A tyrosine on one of the target's helices stands at the center of this site, ringed by the heavy-chain loops of an antibody Fv. The target is a bacterial amino acid-binding ACT domain-containing protein.

Target sequence: MKNLAIKLDNKPGALAEMGEVLGNAGVSLEGGGVFVHNNIGVANFLVEDAEKGKKALESYGVEVFAVNEVLIQKLNQEVPGQLGKICRLMEKNNINIITQYSDHDNQLILVVDDYEKGKIVSENWSRGIY

Starting design: VH: QVQLVQSGAEVKKPGASVKVSCKASGYTSLIFVINWVRQAPRQGLEWMGMISFLQGTTRYAQKFKDRVTMTRDTSTSTVYMELSSLRSEDTAVYYCARMDFNGMPNMLEYWGQGTLVTVSS VL: DIVMTQTPLSLSVTPGQPASISCRSSESAQDEDGINWLYWYLHKPGQPPQLLIYLASNRDSGVPDRFSGSGSGTDFTLKISRVEAEDVGVYYCMQLEGYLLTFGGGTKVEIK

In silico complex, binder last:
Amino acid sequence: MKNLAIKLDNKPGALAEMGEVLGNAGVSLEGGGVFVHNNIGVANFLVEDAEKGKKALESYGVEVFAVNEVLIQKLNQEVPGQLGKICRLMEKNNINIITQYSDHDNQLILVVDDYEKGKIVSENWSRGIY
Amino acid sequence: QVQLVQSGAEVKKPGASVKVSCKASGYTSLIFVINWVRQAPRQGLEWMGMISFLQGTTRYAQKFKDRVTMTRDTSTSTVYMELSSLRSEDTAVYYCARMDFNGMPNMLEYWGQGTLVTVSS
Amino acid sequence: DIVMTQTPLSLSVTPGQPASISCRSSESAQDEDGINWLYWYLHKPGQPPQLLIYLASNRDSGVPDRFSGSGSGTDFTLKISRVEAEDVGVYYCMQLEGYLLTFGGGTKVEIK
Repeated sequence: MKNLAIKLDNKPGALAEMGEVLGNAGVSLEGGGVFVHNNIGVANFLVEDAEKGKKALESYGVEVFAVNEVLIQKLNQEVPGQLGKICRLMEKNNINIITQYSDHDNQLILVVDDYEKGKIVSENWSRGIY
Repeated sequence: QVQLVQSGAEVKKPGASVKVSCKASGYTSLIFVINWVRQAPRQGLEWMGMISFLQGTTRYAQKFKDRVTMTRDTSTSTVYMELSSLRSEDTAVYYCARMDFNGMPNMLEYWGQGTLVTVSS
Repeated sequence: DIVMTQTPLSLSVTPGQPASISCRSSESAQDEDGINWLYWYLHKPGQPPQLLIYLASNRDSGVPDRFSGSGSGTDFTLKISRVEAEDVGVYYCMQLEGYLLTFGGGTKVEIK
């Protein structure tokens, strides 16, 4: 699983076309979202075959900003403030969070600037060591 | 079956513009891109740019970006390539070619018959 | 800019003899999954270009099995095991990078 960061035109049909291109290539979207910033759609989606998705989008003329590694962990859904706790752990380790969303299995997905450090923090979180 | 039918041959003077059409038919998916490729006499194949059919997204080769405009009309299933400020070296056969996105391999399997554009004074 | 160099520029082949065409790219055609985005076309006079080989080594539907493609990265080869009269034309390699299509300069194949 990796993150696709995609530039979309801010107009009707842009997200639909992106989804159709990826679907036709056999690439399933497992979570993510799109936000408009400075009149540009900034899309981030979790996918299993990110290079295939990138090739399909780029050859169709859709710009891909990046293919990113992701940190995947679960938050305790019964405890408020869990997002704040893991994000504070990232800050204490000098890790910047670039992108955050949830997948279809209620897992927290993070893209960070330092994947190697972030991976350790994520693993410790999942083991309850924090 | 997939077909691409292009407009007929044209003769133009230097400084004029030409607009070549490419009508697509015979397929079920609207998720495709039309690429334009030309061949001047005694030259190789040269990519000019592409347009996506549904959104009209265009990407142009650097050589042509200031002179080429590609458009489409979804109601007639037709794509257009317009080349302005024509010069004698723009004399060529212009092809449209379709790239489909029904799985890999993102290939140009279907080509139009070609349109001869002659630029002469 | 990607530059695609084909050698030789022309071939004159006795019917029934093999032919080999080389294509070298200034930038790797291979993606992170090891897939080579490299294609071979045949352009016969009076006809549009015809796809022969896709993704370096796969024959398009209806292409005779005497055609084969091989190679990876920056170096690719098209082989014709036994050249026939209908194989006359100009052969082009093409690389897909992003949305960019880059053609090689072409290799003319003629019958001796």

No experiment stands behind the structures or binding outcomes here; all are computed predictions. Binder residues are marked HC (heavy chain) or LC (light chain), and unmarked residues belong to the target. Numbering is sequential along each chain.

## Mutant 1

Q: LC Tyr99 lies against Ser59 and Gly61 and shares a backbone hydrogen bond with Glu58. Which way does predicted affinity move with glutamine in its place?

A: Sharply downward. No reliable bound structure emerges, so the cause is uncertain. Glutamine could make the same backbone bond, which suggests that the ring matters. The starting design remains the current lead.

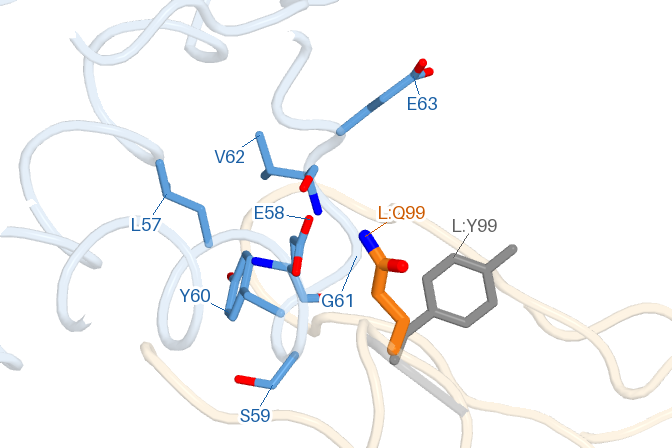
Glutamine (orange) in place of LC Tyr99 (gray), overlaid on the earlier pose near target Glu58, Ser59 and Gly61 (blue). Only one of the repeated predictions is pictured each time, with dashes for its possible hydrogen bonds; only those that persist from model to model count as bonds in the text.

## Mutant 2

Q: HC Val33 touches Tyr60. Does threonine in its place make the modelled association less stable?

A: No, it becomes more stable, and this mutant becomes the current lead. Threonine still touches Tyr60. The HC Phe101 backbone gains a hydrogen bond to Asn24, while LC Asp33 leaves Glu51 and LC Gly98 loses its backbone bond to Ser59. A hydroxyl may suit the nearby target backbone better than a methyl does.

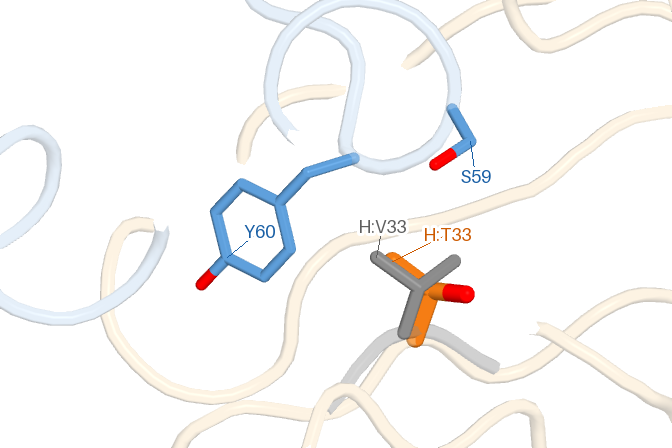
Threonine in place of HC Val33, beside Ser59 and Tyr60.

## Mutant 3

Q: HC Gln55 contacts Glu17 and hydrogen-bonds to the Gly13 backbone, while HC Phe101 rests on Ser59 and Tyr60. With tyrosine in place of HC Gln55 and serine in place of HC Phe101, would predicted binding suffer?

A: Yes, badly, and neither mutation is kept. The complex cannot be modelled with confidence, and this pair alone cannot show which change is responsible.

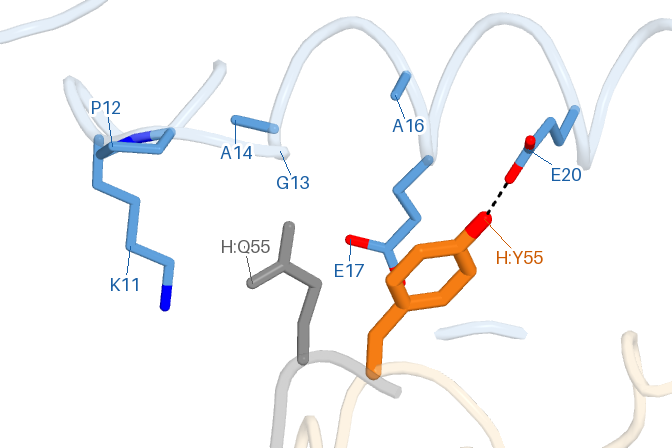
Tyrosine in place of HC Gln55, near Pro12, Gly13 and Glu17.

## Mutant 4

Q: Does tyrosine in place of HC Gln55 alone, where glutamine meets Gly13 and Glu17, make the modelled binder stickier?

A: No, less sticky, so glutamine stays. Tyrosine touches Gly13, Ala16 and Glu17 and hydrogen-bonds to Glu20, and HC Ser52 and HC Thr57 gain bonds to Glu17. However, the bond to the Gly13 backbone disappears, as does that between HC Phe101 and Asn24. These losses may outweigh the gains.

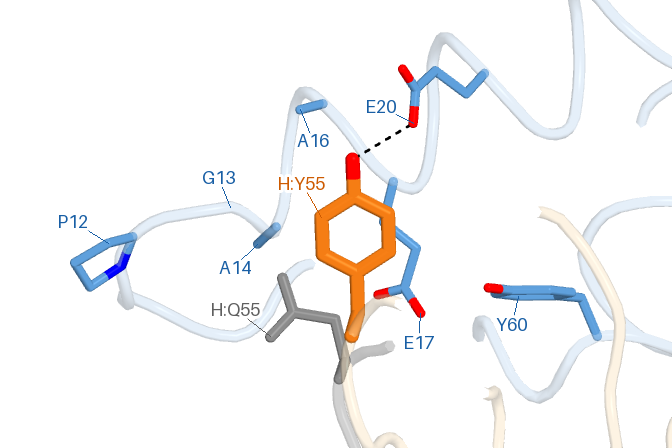
Tyrosine in place of HC Gln55, near Gly13, Ala16, Glu17 and Glu20.

## Mutant 5

Q: HC Phe101 covers Ser59 and Tyr60, and its backbone bonds to Asn24. Does glutamine in its place enhance predicted binding?

A: No, it greatly reduces it, and the current lead stands. No dependable pose is found. A flexible, polar side chain probably cannot replace the broad face that phenylalanine offers Tyr60.

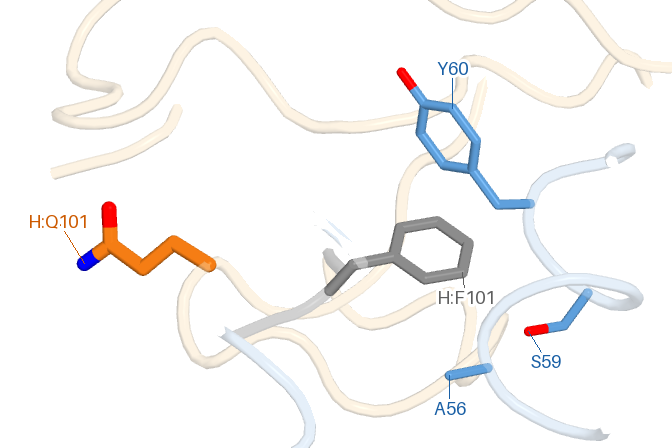
Glutamine in place of HC Phe101, overlaid on the earlier pose near Ala56, Ser59 and Tyr60.

## Mutant 6

Q: HC Ser52 touches Tyr60, and LC Glu32 touches Glu51. What consequence do threonine in place of HC Ser52 and asparagine in place of LC Glu32 have?

A: Predicted binding becomes stronger, and both join the current lead. Threonine keeps the Tyr60 contact, and asparagine hydrogen-bonds to Glu51. Lys55 gains a bond to the LC Leu96 backbone but loses contact with LC Asp31. Relief of repulsion between two glutamates may help, as may threonine's extra methyl, but neither mutation is tested alone.

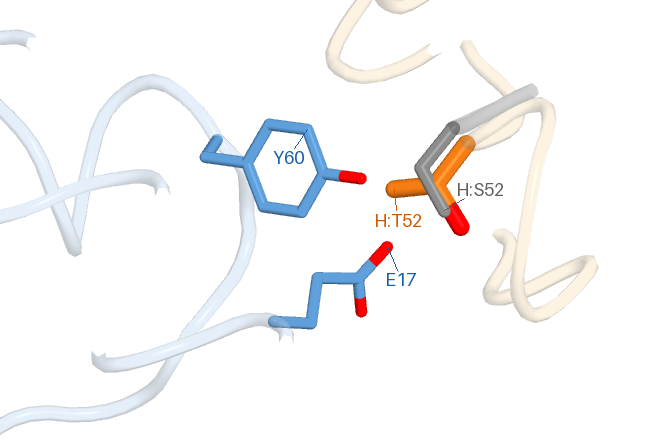
Threonine in place of HC Ser52, with Glu17 and Tyr60.

## Mutant 7

Q: LC Asn32 bonds to Glu51, while LC Gly98 only grazes Lys55, Glu58 and Ser59. Which way does predicted affinity move with phenylalanine in place of LC Asn32 and serine in place of LC Gly98?

A: Downward, so both are dropped. Phenylalanine touches Glu51 without the hydrogen bond, and serine finds no lasting partner. HC Asn106 loses its bond to Ser59, and HC Gln55 trades a bond to Pro12 for one to Lys11. The lost polar contacts may explain the decline, though either mutation could be responsible.

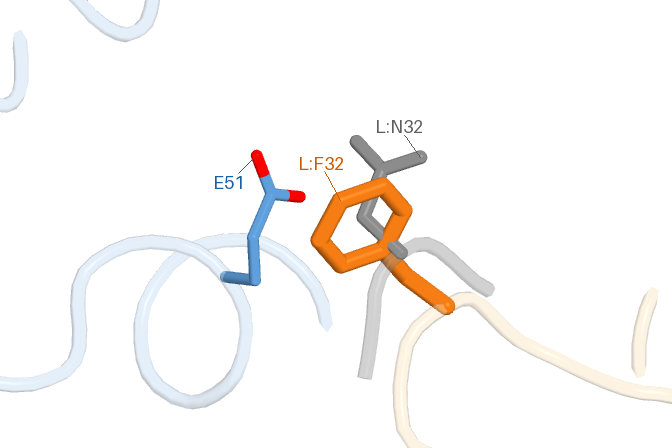
Phenylalanine in place of LC Asn32, beside Glu51.

## Mutant 8

Q: HC Thr33 touches Tyr60, and HC Arg59 bonds to the Gly61 backbone. Do glycine in place of HC Thr33 and histidine in place of HC Arg59 make the modelled association less stable?

A: Yes, much less stable, and neither is kept. Glycine makes no consistent contact, histidine reaches Gly61 without bonding, and LC Leu96 loses its bond to Lys55. Both mutations remove an interaction, so both may contribute.

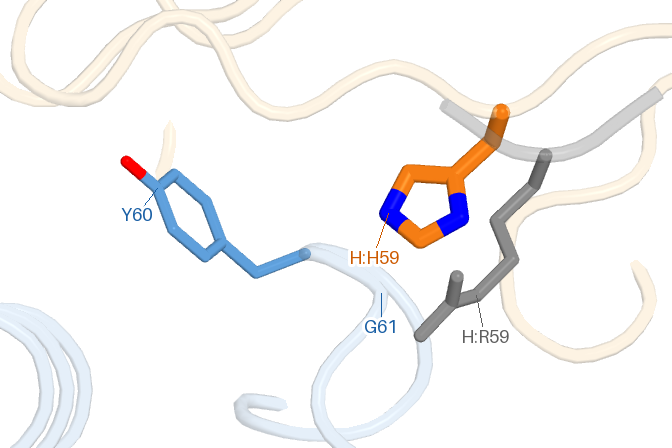
Histidine in place of HC Arg59, beside Tyr60 and Gly61.

## Mutant 9

Q: With methionine in place of HC Thr33, which sits against Tyr60, would predicted binding suffer?

A: Yes, severely, so threonine stays. Methionine still touches Tyr60, but HC Gln55 loses its bond to Pro12, HC Arg59 its packing against Gly61, and LC Leu96 its bond to Lys55. A long, nonpolar side chain may displace its neighbors while offering no hydrogen bond in return.

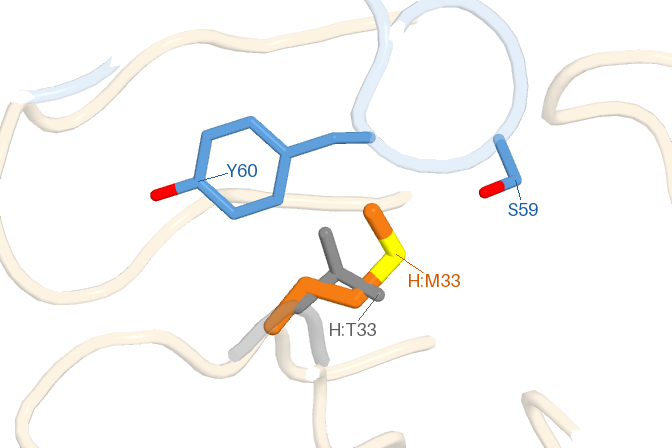
Methionine in place of HC Thr33, beside Ser59 and Tyr60.

## Mutant 10

Q: At the same Tyr60 contact, does glutamine in place of HC Thr33 make the modelled binder stickier?

A: No, about equally sticky, and the current lead is unchanged. Glutamine hydrogen-bonds to the backbones of Ser59 and Tyr60, while HC Arg59 loses its packing against Gly61. Glutamine is about as long as methionine, so its polar tip plausibly pays for its bulk.

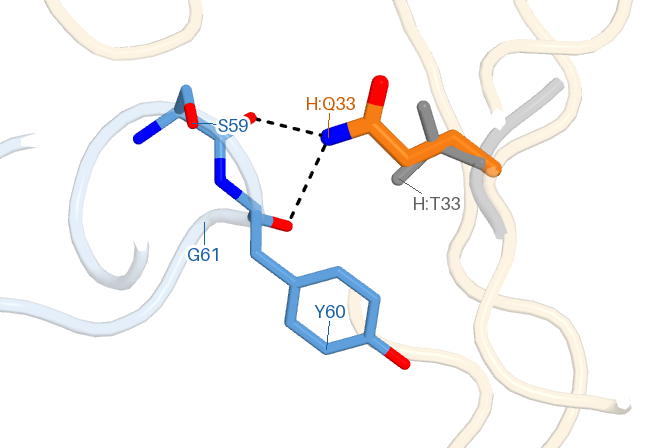
Glutamine in place of HC Thr33, with Ser59, Tyr60 and Gly61.

## Mutant 11

Q: HC Phe101 lies on Ser59 and Tyr60, and LC Gly98 skims Lys55, Glu58 and Ser59. Do isoleucine in place of HC Phe101 and asparagine in place of LC Gly98 enhance predicted binding?

A: No, they reduce it greatly, and both are discarded. There is no trustworthy pose to inspect. The result fits a need for the aromatic ring, but the loss of glycine's flexibility could also matter.

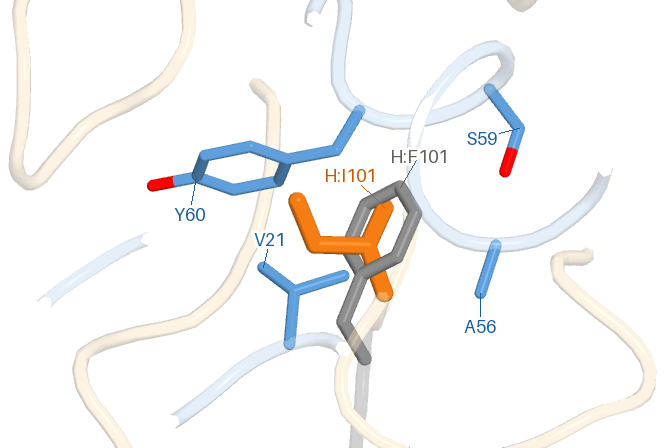
Isoleucine in place of HC Phe101, overlaid on the earlier pose near Val21, Ser59 and Tyr60.

## Mutant 12

Q: HC Asn106 touches Ser59 and hydrogen-bonds to it. What consequence does tyrosine in its place have?

A: Predicted binding becomes stronger, making this the current lead. Tyrosine gives up the hydrogen bond but lies along Lys55, Ala56 and Ser59. Covering more of the helix appears to be worth more than that polar contact.

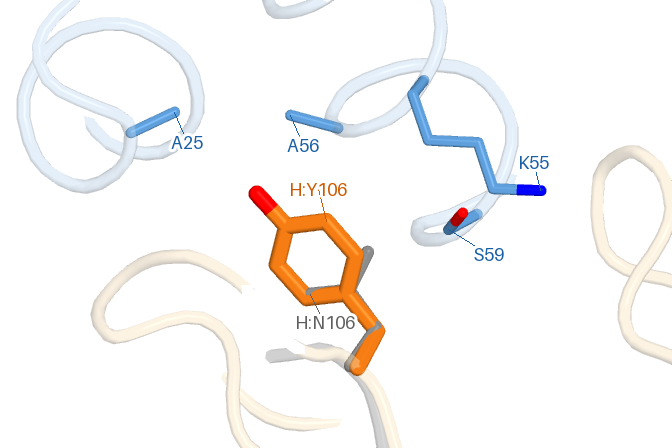
Tyrosine in place of HC Asn106, with Lys55, Ala56 and Ser59.

## Mutant 13

Q: HC Leu54 only brushes Glu17 and Glu20. Which way does predicted affinity move with tyrosine in its place?

A: Nowhere much; it stays about level, and leucine is retained. Tyrosine makes no persistent contact, suggesting that this edge position contributes little.

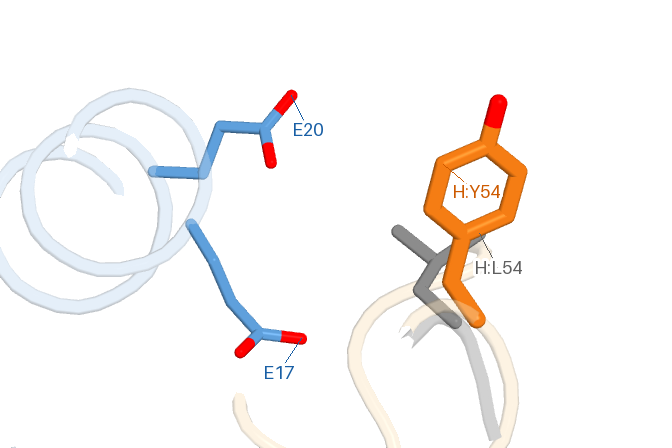
Tyrosine in place of HC Leu54, near Glu17 and Glu20.

## Mutant 14

Q: HC Ile31 touches Glu20 and, like HC Thr33, Tyr60. Do threonine in place of HC Ile31 and tyrosine in place of HC Thr33 make the modelled association less stable?

A: Yes, far less stable, and neither is kept. No convincing complex is predicted. Tyrosine may crowd the site, or threonine may supply too little nonpolar surface, but the effects cannot be separated.

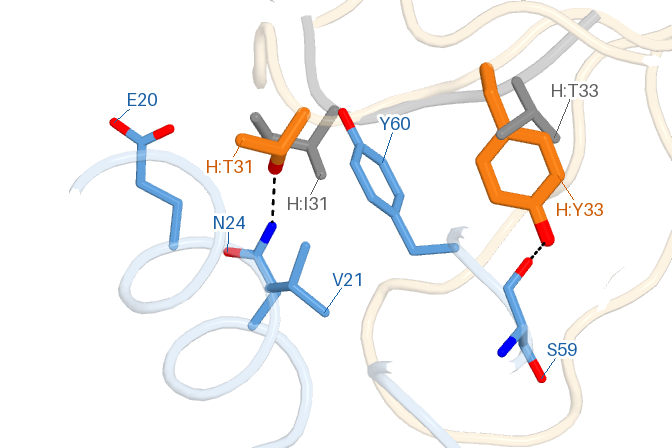
Threonine in place of HC Ile31 and tyrosine in place of HC Thr33, with Glu20, Val21, Ser59 and Tyr60.

## What the target wants

Mutant 12 is the best overall and is predicted to bind far better than the start. It carries threonine in place of both HC Val33 and HC Ser52, tyrosine in place of HC Asn106, and asparagine in place of LC Glu32.

Final design: VH: QVQLVQSGAEVKKPGASVKVSCKASGYTSLIFTINWVRQAPRQGLEWMGMITFLQGTTRYAQKFKDRVTMTRDTSTSTVYMELSSLRSEDTAVYYCARMDFNGMPYMLEYWGQGTLVTVSS VL: DIVMTQTPLSLSVTPGQPASISCRSSESAQDNDGINWLYWYLHKPGQPPQLLIYLASNRDSGVPDRFSGSGSGTDFTLKISRVEAEDVGVYYCMQLEGYLLTFGGGTKVEIK

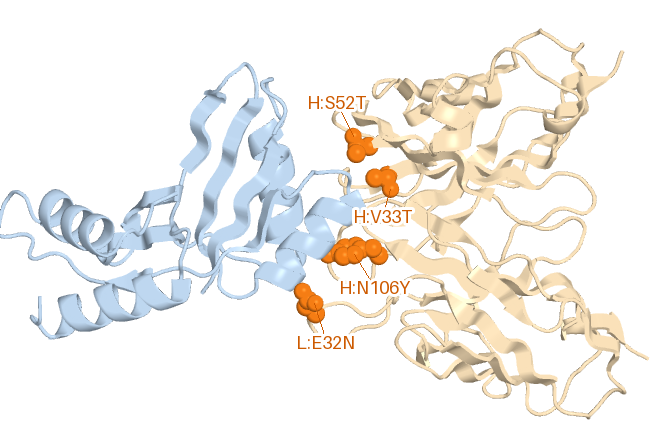
The final complex, with the target pale blue, the binder pale orange and the side chains that differ from the start as orange spheres.

The predictions favor enclosing Tyr60 with aromatic HC Phe101, nonpolar HC Ile31 and small, polar HC Thr33 and HC Thr52, with glutamine also tolerated at HC 33. They favor rings at HC 106 and LC 99 to cover the stretch from Lys55 to Gly61. Around this core they favor hydrogen-bond donors: HC Gln55 for the backbone near Pro12, HC Arg59 for the Gly61 backbone, and neutral LC Asn32 for Glu51. The preferences at HC 31, HC 52, HC 59 and LC 32 are less certain because they rest on paired mutations.

The predictions argue against removing the ring of HC Phe101 or LC Tyr99, placing methionine at HC 33, or trading the backbone-binding amide of HC Gln55 for tyrosine, even though that trade adds contacts.